Researcher: A histidine sits on a helix of our target, in the middle of the patch facing the antibody's light chain. The target is an HPt domain-containing protein from Oxalicibacterium, and the binder is an Fv, numbered sequentially along each chain.

The target sequence is: MSLSTAPPDADELDTVQSLLGEEFDAIARIFLADSAKRLIALDEAEQTADRLALEKISHILCGSSASLGATLLASHCREMETDARQGRLEQAGVRLQAIRDEHRRIVARLQHMIGDA

The starting Fv is: VH: EVQLVESGGGVVQPGRSLRLSCAASGFTFRIFDMHWVRQAPGKGLEWVAVIGVSPAFIYYADSVKGRFTISRDNSKSTLYLQMNNLRAEDTAVYYCARRGFLFGLHLYYNDGGLEYWGQGTLVTVSS VL: QSVLTQPPSVSAAPGQKVTISCSGSSSNIELHDVSWYQQLPGTAPKLLIYDNNKRASGIPDRFSGSKSGTSATLGITGLQTGDEADYYCGTEEDSFATRVFGGGTKLTVL

Predicted starting complex, target first:
């Protein structure tokens, strides 16, 4: 596994918030805006079966999610990235739905944590 | 001004251990991914390891996996590399490096390059 | 190890242009952004180019970068004797955090 071997938790957002301290709110707001754009781009790439876009956008979202502590979201993005890298697009719709569902949960969590709920 | 200062290099025998340190200043250390890169004498650059903001975000080059451990102490703004079971091929100048972009600031997570480097510390593994 | 391939050396006269190539694969250069580093003798590497074609702070516009498919190119125009250095390309490999470097190119200004 390319990430930690520890069992995945739902997320580590509280831990990352503690580590980032006063910078957390600004970084979370950047993630919220960026990830929303990435979801739109993933929808487009899936509709057009764009392997390279699926791979690149999933890679980017995986990295930003993992860094913020959105561990399950990062895992779903990693699965899409790996499939796209290998030209296996038959599961892209399923992967994208998993990404959408977890992204929605993370957005709600972050908005509550930074007071935008 | 961003500064990175490595220390802890020296001459050691094969099979021994050494711990390198990288003291960071001039930036908010705890919010940046930190890297080790090495360069054998007369050779090119070789990436060694990265540690992210989260301790779970740690990756190693295959050549050092299982022998080296990267870590950080945010309260001291210090990056570490624990090097165990050293081999002759580990002989190199070891640099710590920081990427140019603040975590999460760019609209896409990209390389951003390694913009800041220390002066390096020499590790020599020989009998 | 995954390898980015650079010519071992290049040379050109002062005032001329040189290009330095970096050849890779779909798992690195094609997928990920390329950076370029200058290493003057006895010094740490210095970032020249990031994100394929963007100059780092303080780098003059006579340095340029480009990428096509699995290859990247560093261009240096108006060569000066102070440009004699080793030049490395670098990029991610397979994951956003692991990195690879080219073997380096020694530039000689004749």
């Amino acid at each position: 596994m390319s990430l930690s071997t520890a069992p995945p938790d739902a997320d580590e957002l509280d831990t990352v918030q503690s580590l980032l301290g006063e910078e957390f709110d600004a970084i979370a707001r950047i993630f919220l805006a960026d990830s929303a754009k990435r979801l739109i781009a993933l929808d487009e790439a899936e509709q057009t079966a764009d392997r390279l876009a699926l791979e690149k956008i999933s890679h980017i979202l995986c990295g930003s999610s993992a860094s913020l502590g959105a561990t399950l979201l990062a895992s779903h993005c990693r699965e899409m990235e790996t499939d796209a890298r290998q030209g296996r697009l038959e599961q892209a719709g399923v992967r994208l739905q998993a990404i959408r569902d977890e992204h929605r949960r993370i957005v709600a969590r972050l908005q509550h944590m930074i007071g935008d709920a | 001004e961003v500064q990175l200062v490595e220390s802890g290099g020296g001459v050691v025998q094969p099979g021994r251990s050494l711990r390198l340190s990288c003291a960071a200043s001039g930036f908010t250390f705890r919010i940046f991914d930190m890297h080790w890169v090495r360069q054998a004498p007369g050779k090119g650059l070789e990436w060694v390891a990265v540690i992210g903001v989260s301790p779970a975000f740690i990756y190693y080059a295959d050549s050092v996996k299982g022998r080296f451990t990267i870590s950080r102490d945010n309260s001291k703004s210090t990056l570490y590399l624990q090097m165990n079971n050293l081999r002759a091929e580990d002989t190199a100048v070891y640099y710590c490096a920081r990427r140019g972009f603040l975590f999460g600031l760019h609209l896409y997570y990209n390389d951003g390059g390694l913009e800041y480097w220390g002066q390096g510390t020499l590790v020599t593994v020989s009998s | 190890q995954s390898v980015l391939t650079q010519p071992p050396s290049v040379s050109a006269a002062p005032g001329q242009k040189v290009t330095i190539s970096c050849s890779g694969s779909s798992s690195n250069i094609e997928l990920h952004d390329v950076s370029w580093y200058q290493q003057l003798p006895g010094t740490a590497p210095k970032l020249l180019i990031y994100d394929n074609n963007k100059r780092a702070s303080g780098i003059p516009d006579r340095f340029s970068g480009s990428k096509s498919g699995t290859s990247a190119t560093l261009g240096i125009t108006g060569l000066q004797t102070g440009d004699e250095a080793d030049y490395y390309c670098g990029t991610e490999e397979d994951s956003f955090a692991t990195r690879v470097f080219g073997g380096g190119t020694k530039l000689t200004v004749l």

Modeller: That histidine is target H59. The heavy chain covers other helical residues, including target L20, E23, I27 and I30. Every structure and binding effect here comes from computational prediction, and none is measured. Each variant is compared with the parent sequence, meaning the best design so far.

Researcher: Light H32, in CDR-L1, rests against target H59. What does light H32Y do?

Modeller: Predicted binding is essentially unchanged, so the parent sequence stays. Tyrosine also lies against target H59, which suggests that either aromatic ring can serve here.

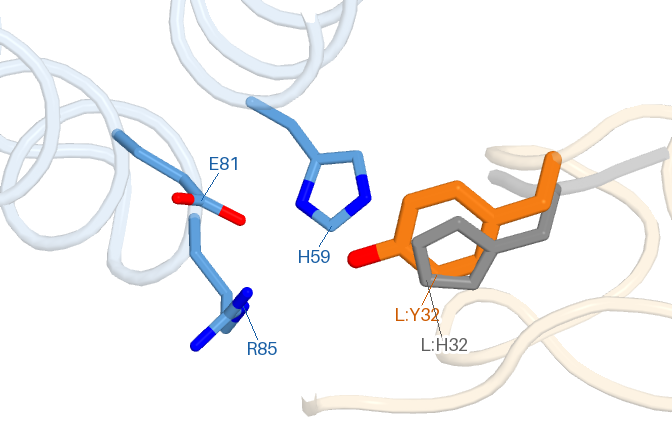
Light H32Y near target H59, E81 and R85, with the old side chain in gray, the new one in orange and target residues in blue. The close-ups each come from a single predicted structure, whose polar contacts are dashed; the text counts only contacts that most of the models share.

Researcher: What about heavy S54N + light S95H? The CDR-H2 serine grazes target L19, and the CDR-L3 serine grazes target H59.

Modeller: The pair is predicted to improve binding, and both swaps are kept. Heavy N54 sits against target V16 and hydrogen-bonds to the backbone of target A66, while light H95 finds no lasting partner. The amide's longer reach is a plausible cause, though the swaps are not tested separately.

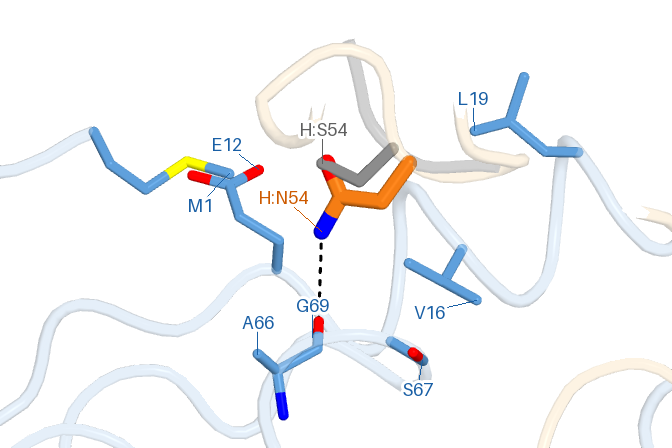
Heavy S54N with nearby target residues, including V16, L19 and A66.

Researcher: Light F96, in CDR-L3, lies over target G63. How does light F96P fare?

Modeller: It is a poorer predicted binder and is dropped. Proline makes no consistent target contact. A glycine leaves room on a helix surface for a broad ring, and proline probably cannot fill that space. It may also bend the loop.

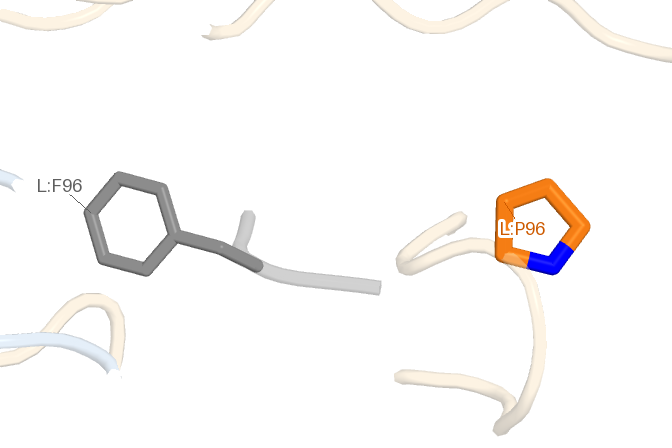
Light F96P, with the old binder laid onto the new pose and no target residue close enough to draw.

Researcher: Take heavy F103S + light E92Q + light D94L. Heavy F103, in CDR-H3, brushes target I27 and S67. In CDR-L3, light E92 hydrogen-bonds to target H59, and light D94 forms a salt bridge with target R85.

Modeller: The predicted effect is strongly negative, and none is kept. The variant has no reliable pose, so its contacts cannot explain the result. Removing two acids and a large hydrophobic side chain may weaken both chains' hold at once.

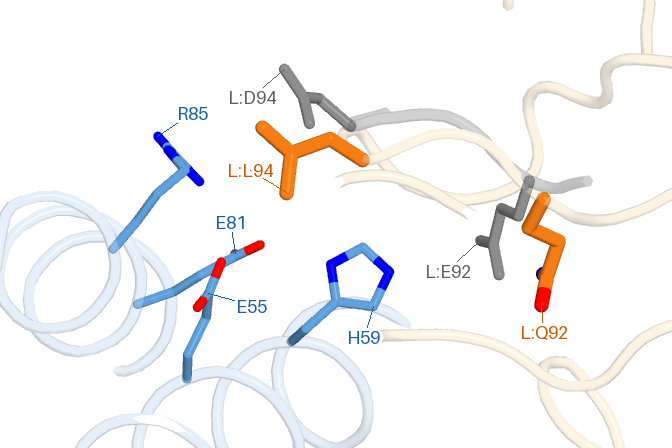
Light D94L + light E92Q, shown with target E55, H59, E81 and R85.

Researcher: And heavy N54Q + heavy Y108W + light D94H? Heavy N54 touches target V16 and A66, heavy Y108 in CDR-H3 has no regular partner, and light D94 pairs with target R85.

Modeller: This is expected to be a weaker binder, so the parent sequence stands. Heavy Q54 only skims target V16, A66 and S67, without the backbone hydrogen bond. Heavy W108 just reaches target G63, and light H94 loses the salt bridge. Glutamine may be too long to place its amide well, but either other swap could contribute.

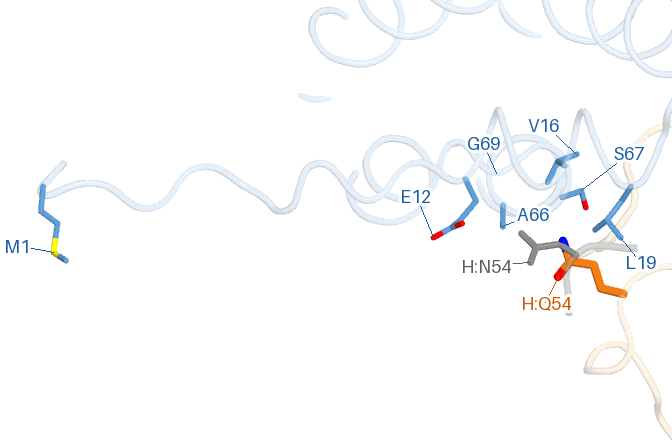
Heavy N54Q beside target V16, A66, S67 and their neighbours.

Researcher: What happens with heavy L107R + light E92D + light F96V? Heavy L107, in CDR-H3, leans on target S64, while light E92 bonds to target H59 and light F96 covers target G63.

Modeller: Together they are predicted to impair binding and are discarded. None of the new residues holds a target contact. Aspartate and valine are probably too short, and arginine may be unwelcome near target K37 and R38.

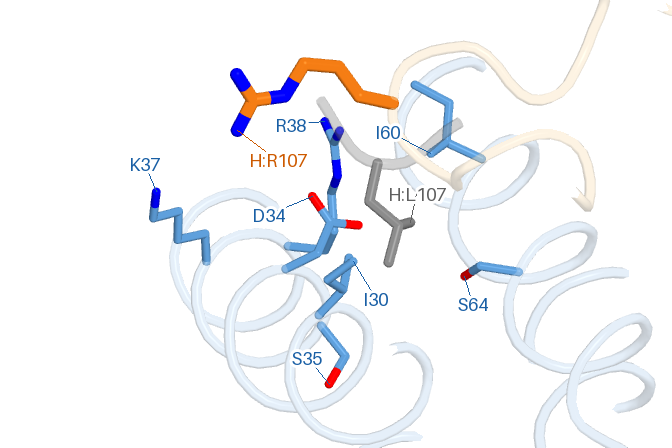
Heavy L107R with target residues including D34, K37, R38 and S64.

Researcher: Light L31, in CDR-L1, sits against target E55. What comes of light L31V?

Modeller: It is a better predicted binder and becomes the parent sequence. Valine touches both target E55 and K56. Elsewhere, light E30 gains a salt bridge to target R51, and heavy L107 meets target I30. The shorter, branched side chain may let the loop settle closer to the helix.

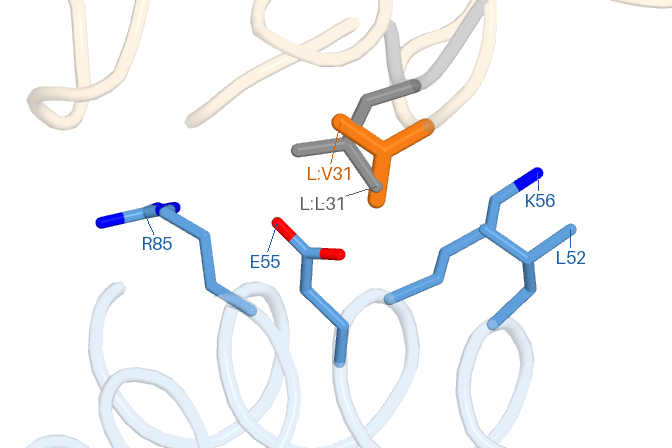
Light L31V alongside target L52, E55, K56 and R85.

Researcher: Consider heavy N54T + heavy Y108M + heavy Y109F. Heavy N54 contacts target V16 and S67 and bonds to the backbone of target A66. In CDR-H3, heavy Y108 grazes target R38, and heavy Y109 rests on target G63.

Modeller: The predicted effect is negative, and the swaps are set aside. Threonine touches target V16 and L19 but lacks the hydrogen bond, and neither new CDR-H3 residue stays in contact. Heavy L105 replaces heavy F103 and L107 against target I30, and heavy R30 loses its packing against target L20. Both replacements for asparagine lose the same bond, which hints at a geometric preference, although neither comes alone.

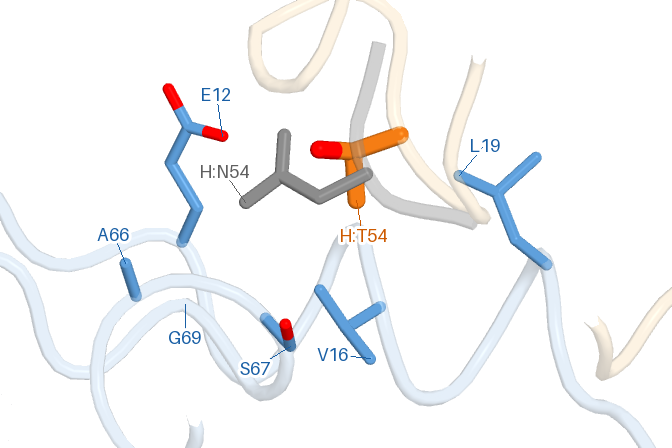
Heavy N54T near target V16, L19, A66 and S67.

Researcher: In CDR-H1, heavy T28 lies against target E23, and heavy R30 touches target L20 and bonds to its backbone. What about heavy T28S + heavy R30K?

Modeller: This variant is expected to be a stronger binder, and both swaps carry forward. Serine hydrogen-bonds to target E23. Lysine keeps both interactions with target L20 and also lies along target E23. A closer fit around that glutamate may explain the gain, which comes even though light D94 loses its salt bridge to target R85.

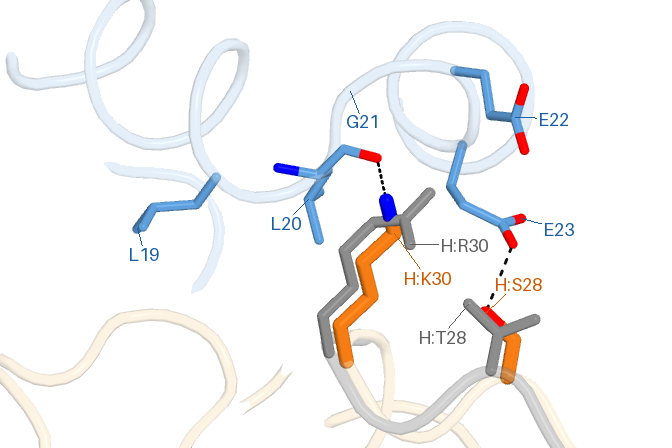
Heavy T28S + heavy R30K beside the target stretch from L19 to E23.

Researcher: How about heavy A56R + heavy F103L + light D94G? Heavy A56, in CDR-H2, has no stable contact, heavy F103 rests on target S67, and light D94 now only skims target H59 and R78.

Modeller: The predicted effect is positive, so all three enter the parent sequence. The pose shifts, and heavy R56 forms a salt bridge with target E12. Heavy L103 has no firm contact, and light G94 brushes target H59. Light E92 now also presses against that histidine, while light H95 gains a backbone hydrogen bond with target R78 and a hydrogen bond to target R85. The new charge pair and a more flexible CDR-L3 could both help.

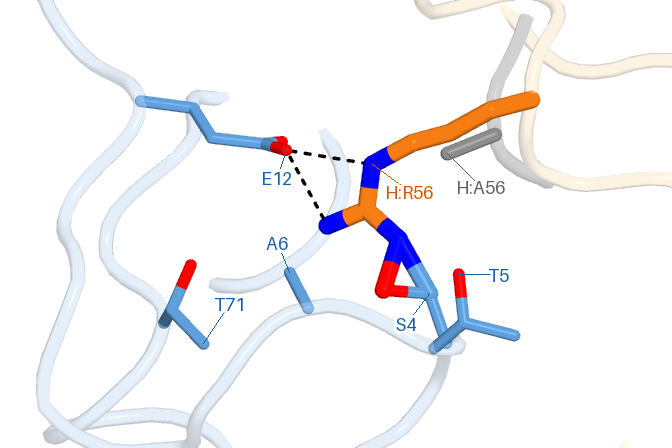
Heavy A56R with target S4, T5, A6, E12 and T71.

Researcher: What of heavy S28T + heavy K30R + light H95P? The heavy residues currently engage target E23 and L20, and light H95 contacts target R78, E81 and R85.

Modeller: Predicted binding stays about level, and the parent sequence is retained. Heavy T28 loses the hydrogen bond to target E23, but heavy R30 still holds target L20, now joined by heavy I31. Light P95 makes backbone hydrogen bonds with target H59 and R78 and rests on target R85. Light E92 loses its packing against target H59, and light K67 approaches the like-charged target K56. Gains and losses may cancel.

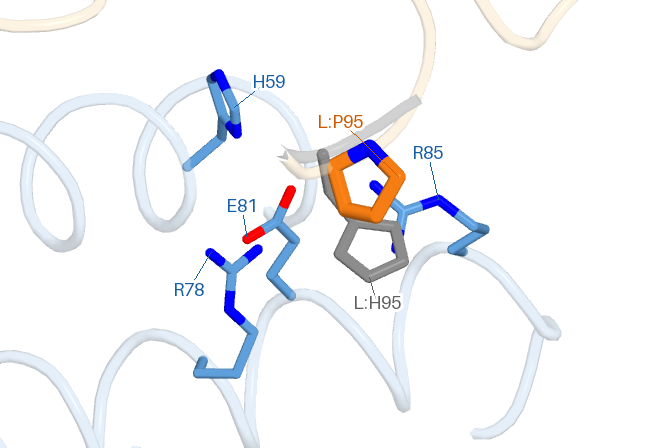
Light H95P among target H59, R78, E81 and R85.

Researcher: Heavy Y59, in CDR-H2, makes no sustained target contact. Does heavy Y59W change anything?

Modeller: The predicted effect is neutral, and the swap is not adopted. Tryptophan finds no partner either, so the position probably lies outside the working interface.

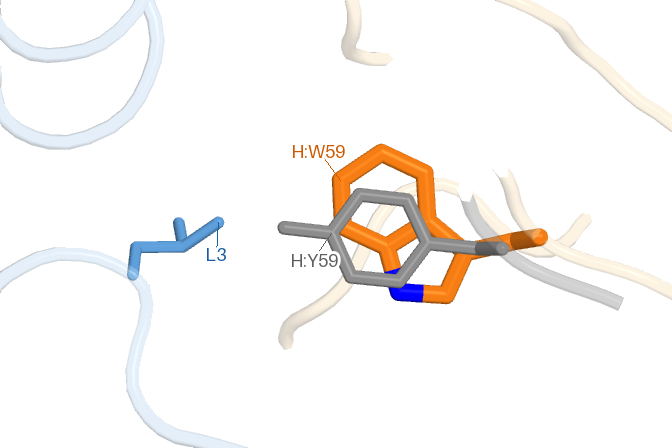
Heavy Y59W, shown with target L3.

Researcher: And heavy G104K + light H32T? Heavy G104, in CDR-H3, just reaches target I30, and light H32 lies against target H59.

Modeller: The pair is predicted to impair binding severely and is rejected. Lysine still only grazes target I30, while threonine loses target H59. Light V31 leaves target K56, and light H95 loses its bonds to target R78 and R85, although light F96 regains target G63. Since tyrosine is tolerated at light 32, losing the ring may matter. Replacing a loop glycine could also be costly.

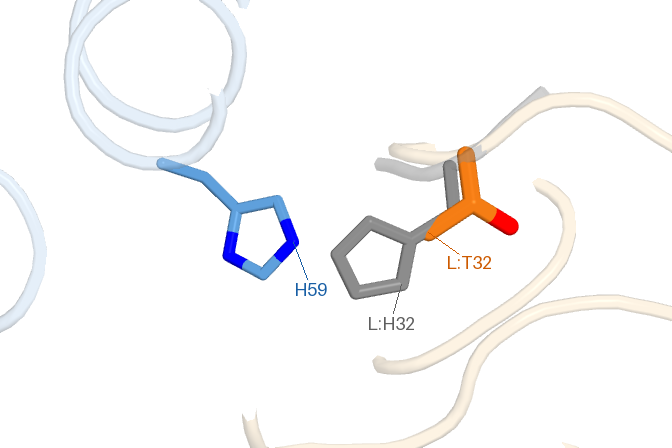
Light H32T next to target H59.

Researcher: What does heavy D33E + heavy L102P + heavy Y109G do? Heavy D33 in CDR-H1 and heavy L102 in CDR-H3 lack regular target partners, and heavy Y109 covers target G63.

Modeller: The variant is a better predicted binder, and all three swaps are kept. In a shifted pose, heavy P102 meets target I27, and heavy G109 makes a backbone hydrogen bond with target R38. Heavy E33 remains unengaged. Heavy L103 now reaches target I27 and S67, and heavy L107 reaches target A33, while heavy V53 leaves target L20. Proline and glycine may reshape CDR-H3 to fit the helices, but their separate contributions are unknown.

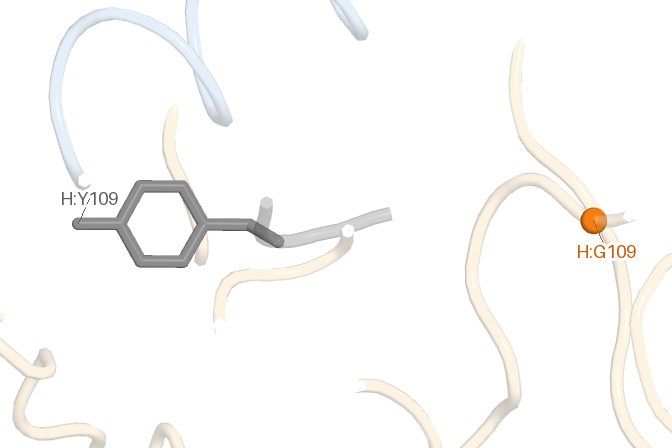
Heavy Y109G, with the old binder superimposed on the new pose and no target residue near enough to draw.

Researcher: Which design is best overall?

Modeller: That variant is. It is expected to be a far stronger binder than the start, and its interface is predicted with confidence. It carries heavy T28S + R30K + D33E + S54N + A56R + L102P + F103L + Y109G and light L31V + D94G + S95H.

Its sequence is: VH: EVQLVESGGGVVQPGRSLRLSCAASGFSFKIFEMHWVRQAPGKGLEWVAVIGVNPRFIYYADSVKGRFTISRDNSKSTLYLQMNNLRAEDTAVYYCARRGFPLGLHLYGNDGGLEYWGQGTLVTVSS VL: QSVLTQPPSVSAAPGQKVTISCSGSSSNIEVHDVSWYQQLPGTAPKLLIYDNNKRASGIPDRFSGSKSGTSATLGITGLQTGDEADYYCGTEEGHFATRVFGGGTKLTVL

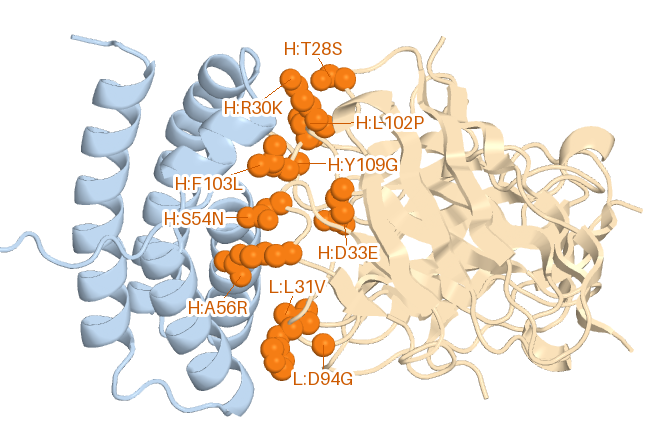
The whole final complex, with the target in pale blue, the binder in pale orange and side chains that differ from the start as orange spheres.

Researcher: What does this target want from a binder?

Modeller: Around target H59, the predictions favor an aromatic ring at light 32 and a hydrogen-bonding glutamate at light 92. Single swaps support compact valine at light 31, against target L52, E55 and K56, and phenylalanine over proline at light 96. That ring ends up against target R78, while light H95 engages target R78, E81 and R85.

The heavy-chain preferences are less certain because they come from combined swaps. The predictions favor a small hydroxyl at heavy 28 for target E23, a long basic side chain at heavy 30 for the backbone of target L20, and heavy N54 and R56, which both end up bonding to target E12. In CDR-H3, they favor heavy P102, L103, L105 and L107 as a nonpolar surface along the target helix from I27 to D34, with heavy G109 and N110 bonding to target R38.

They argue against losing the rings at light 32 and 96. More tentatively, they disfavor replacing light E92 or heavy N54, and putting polar or charged side chains at heavy 103, 104 or 107.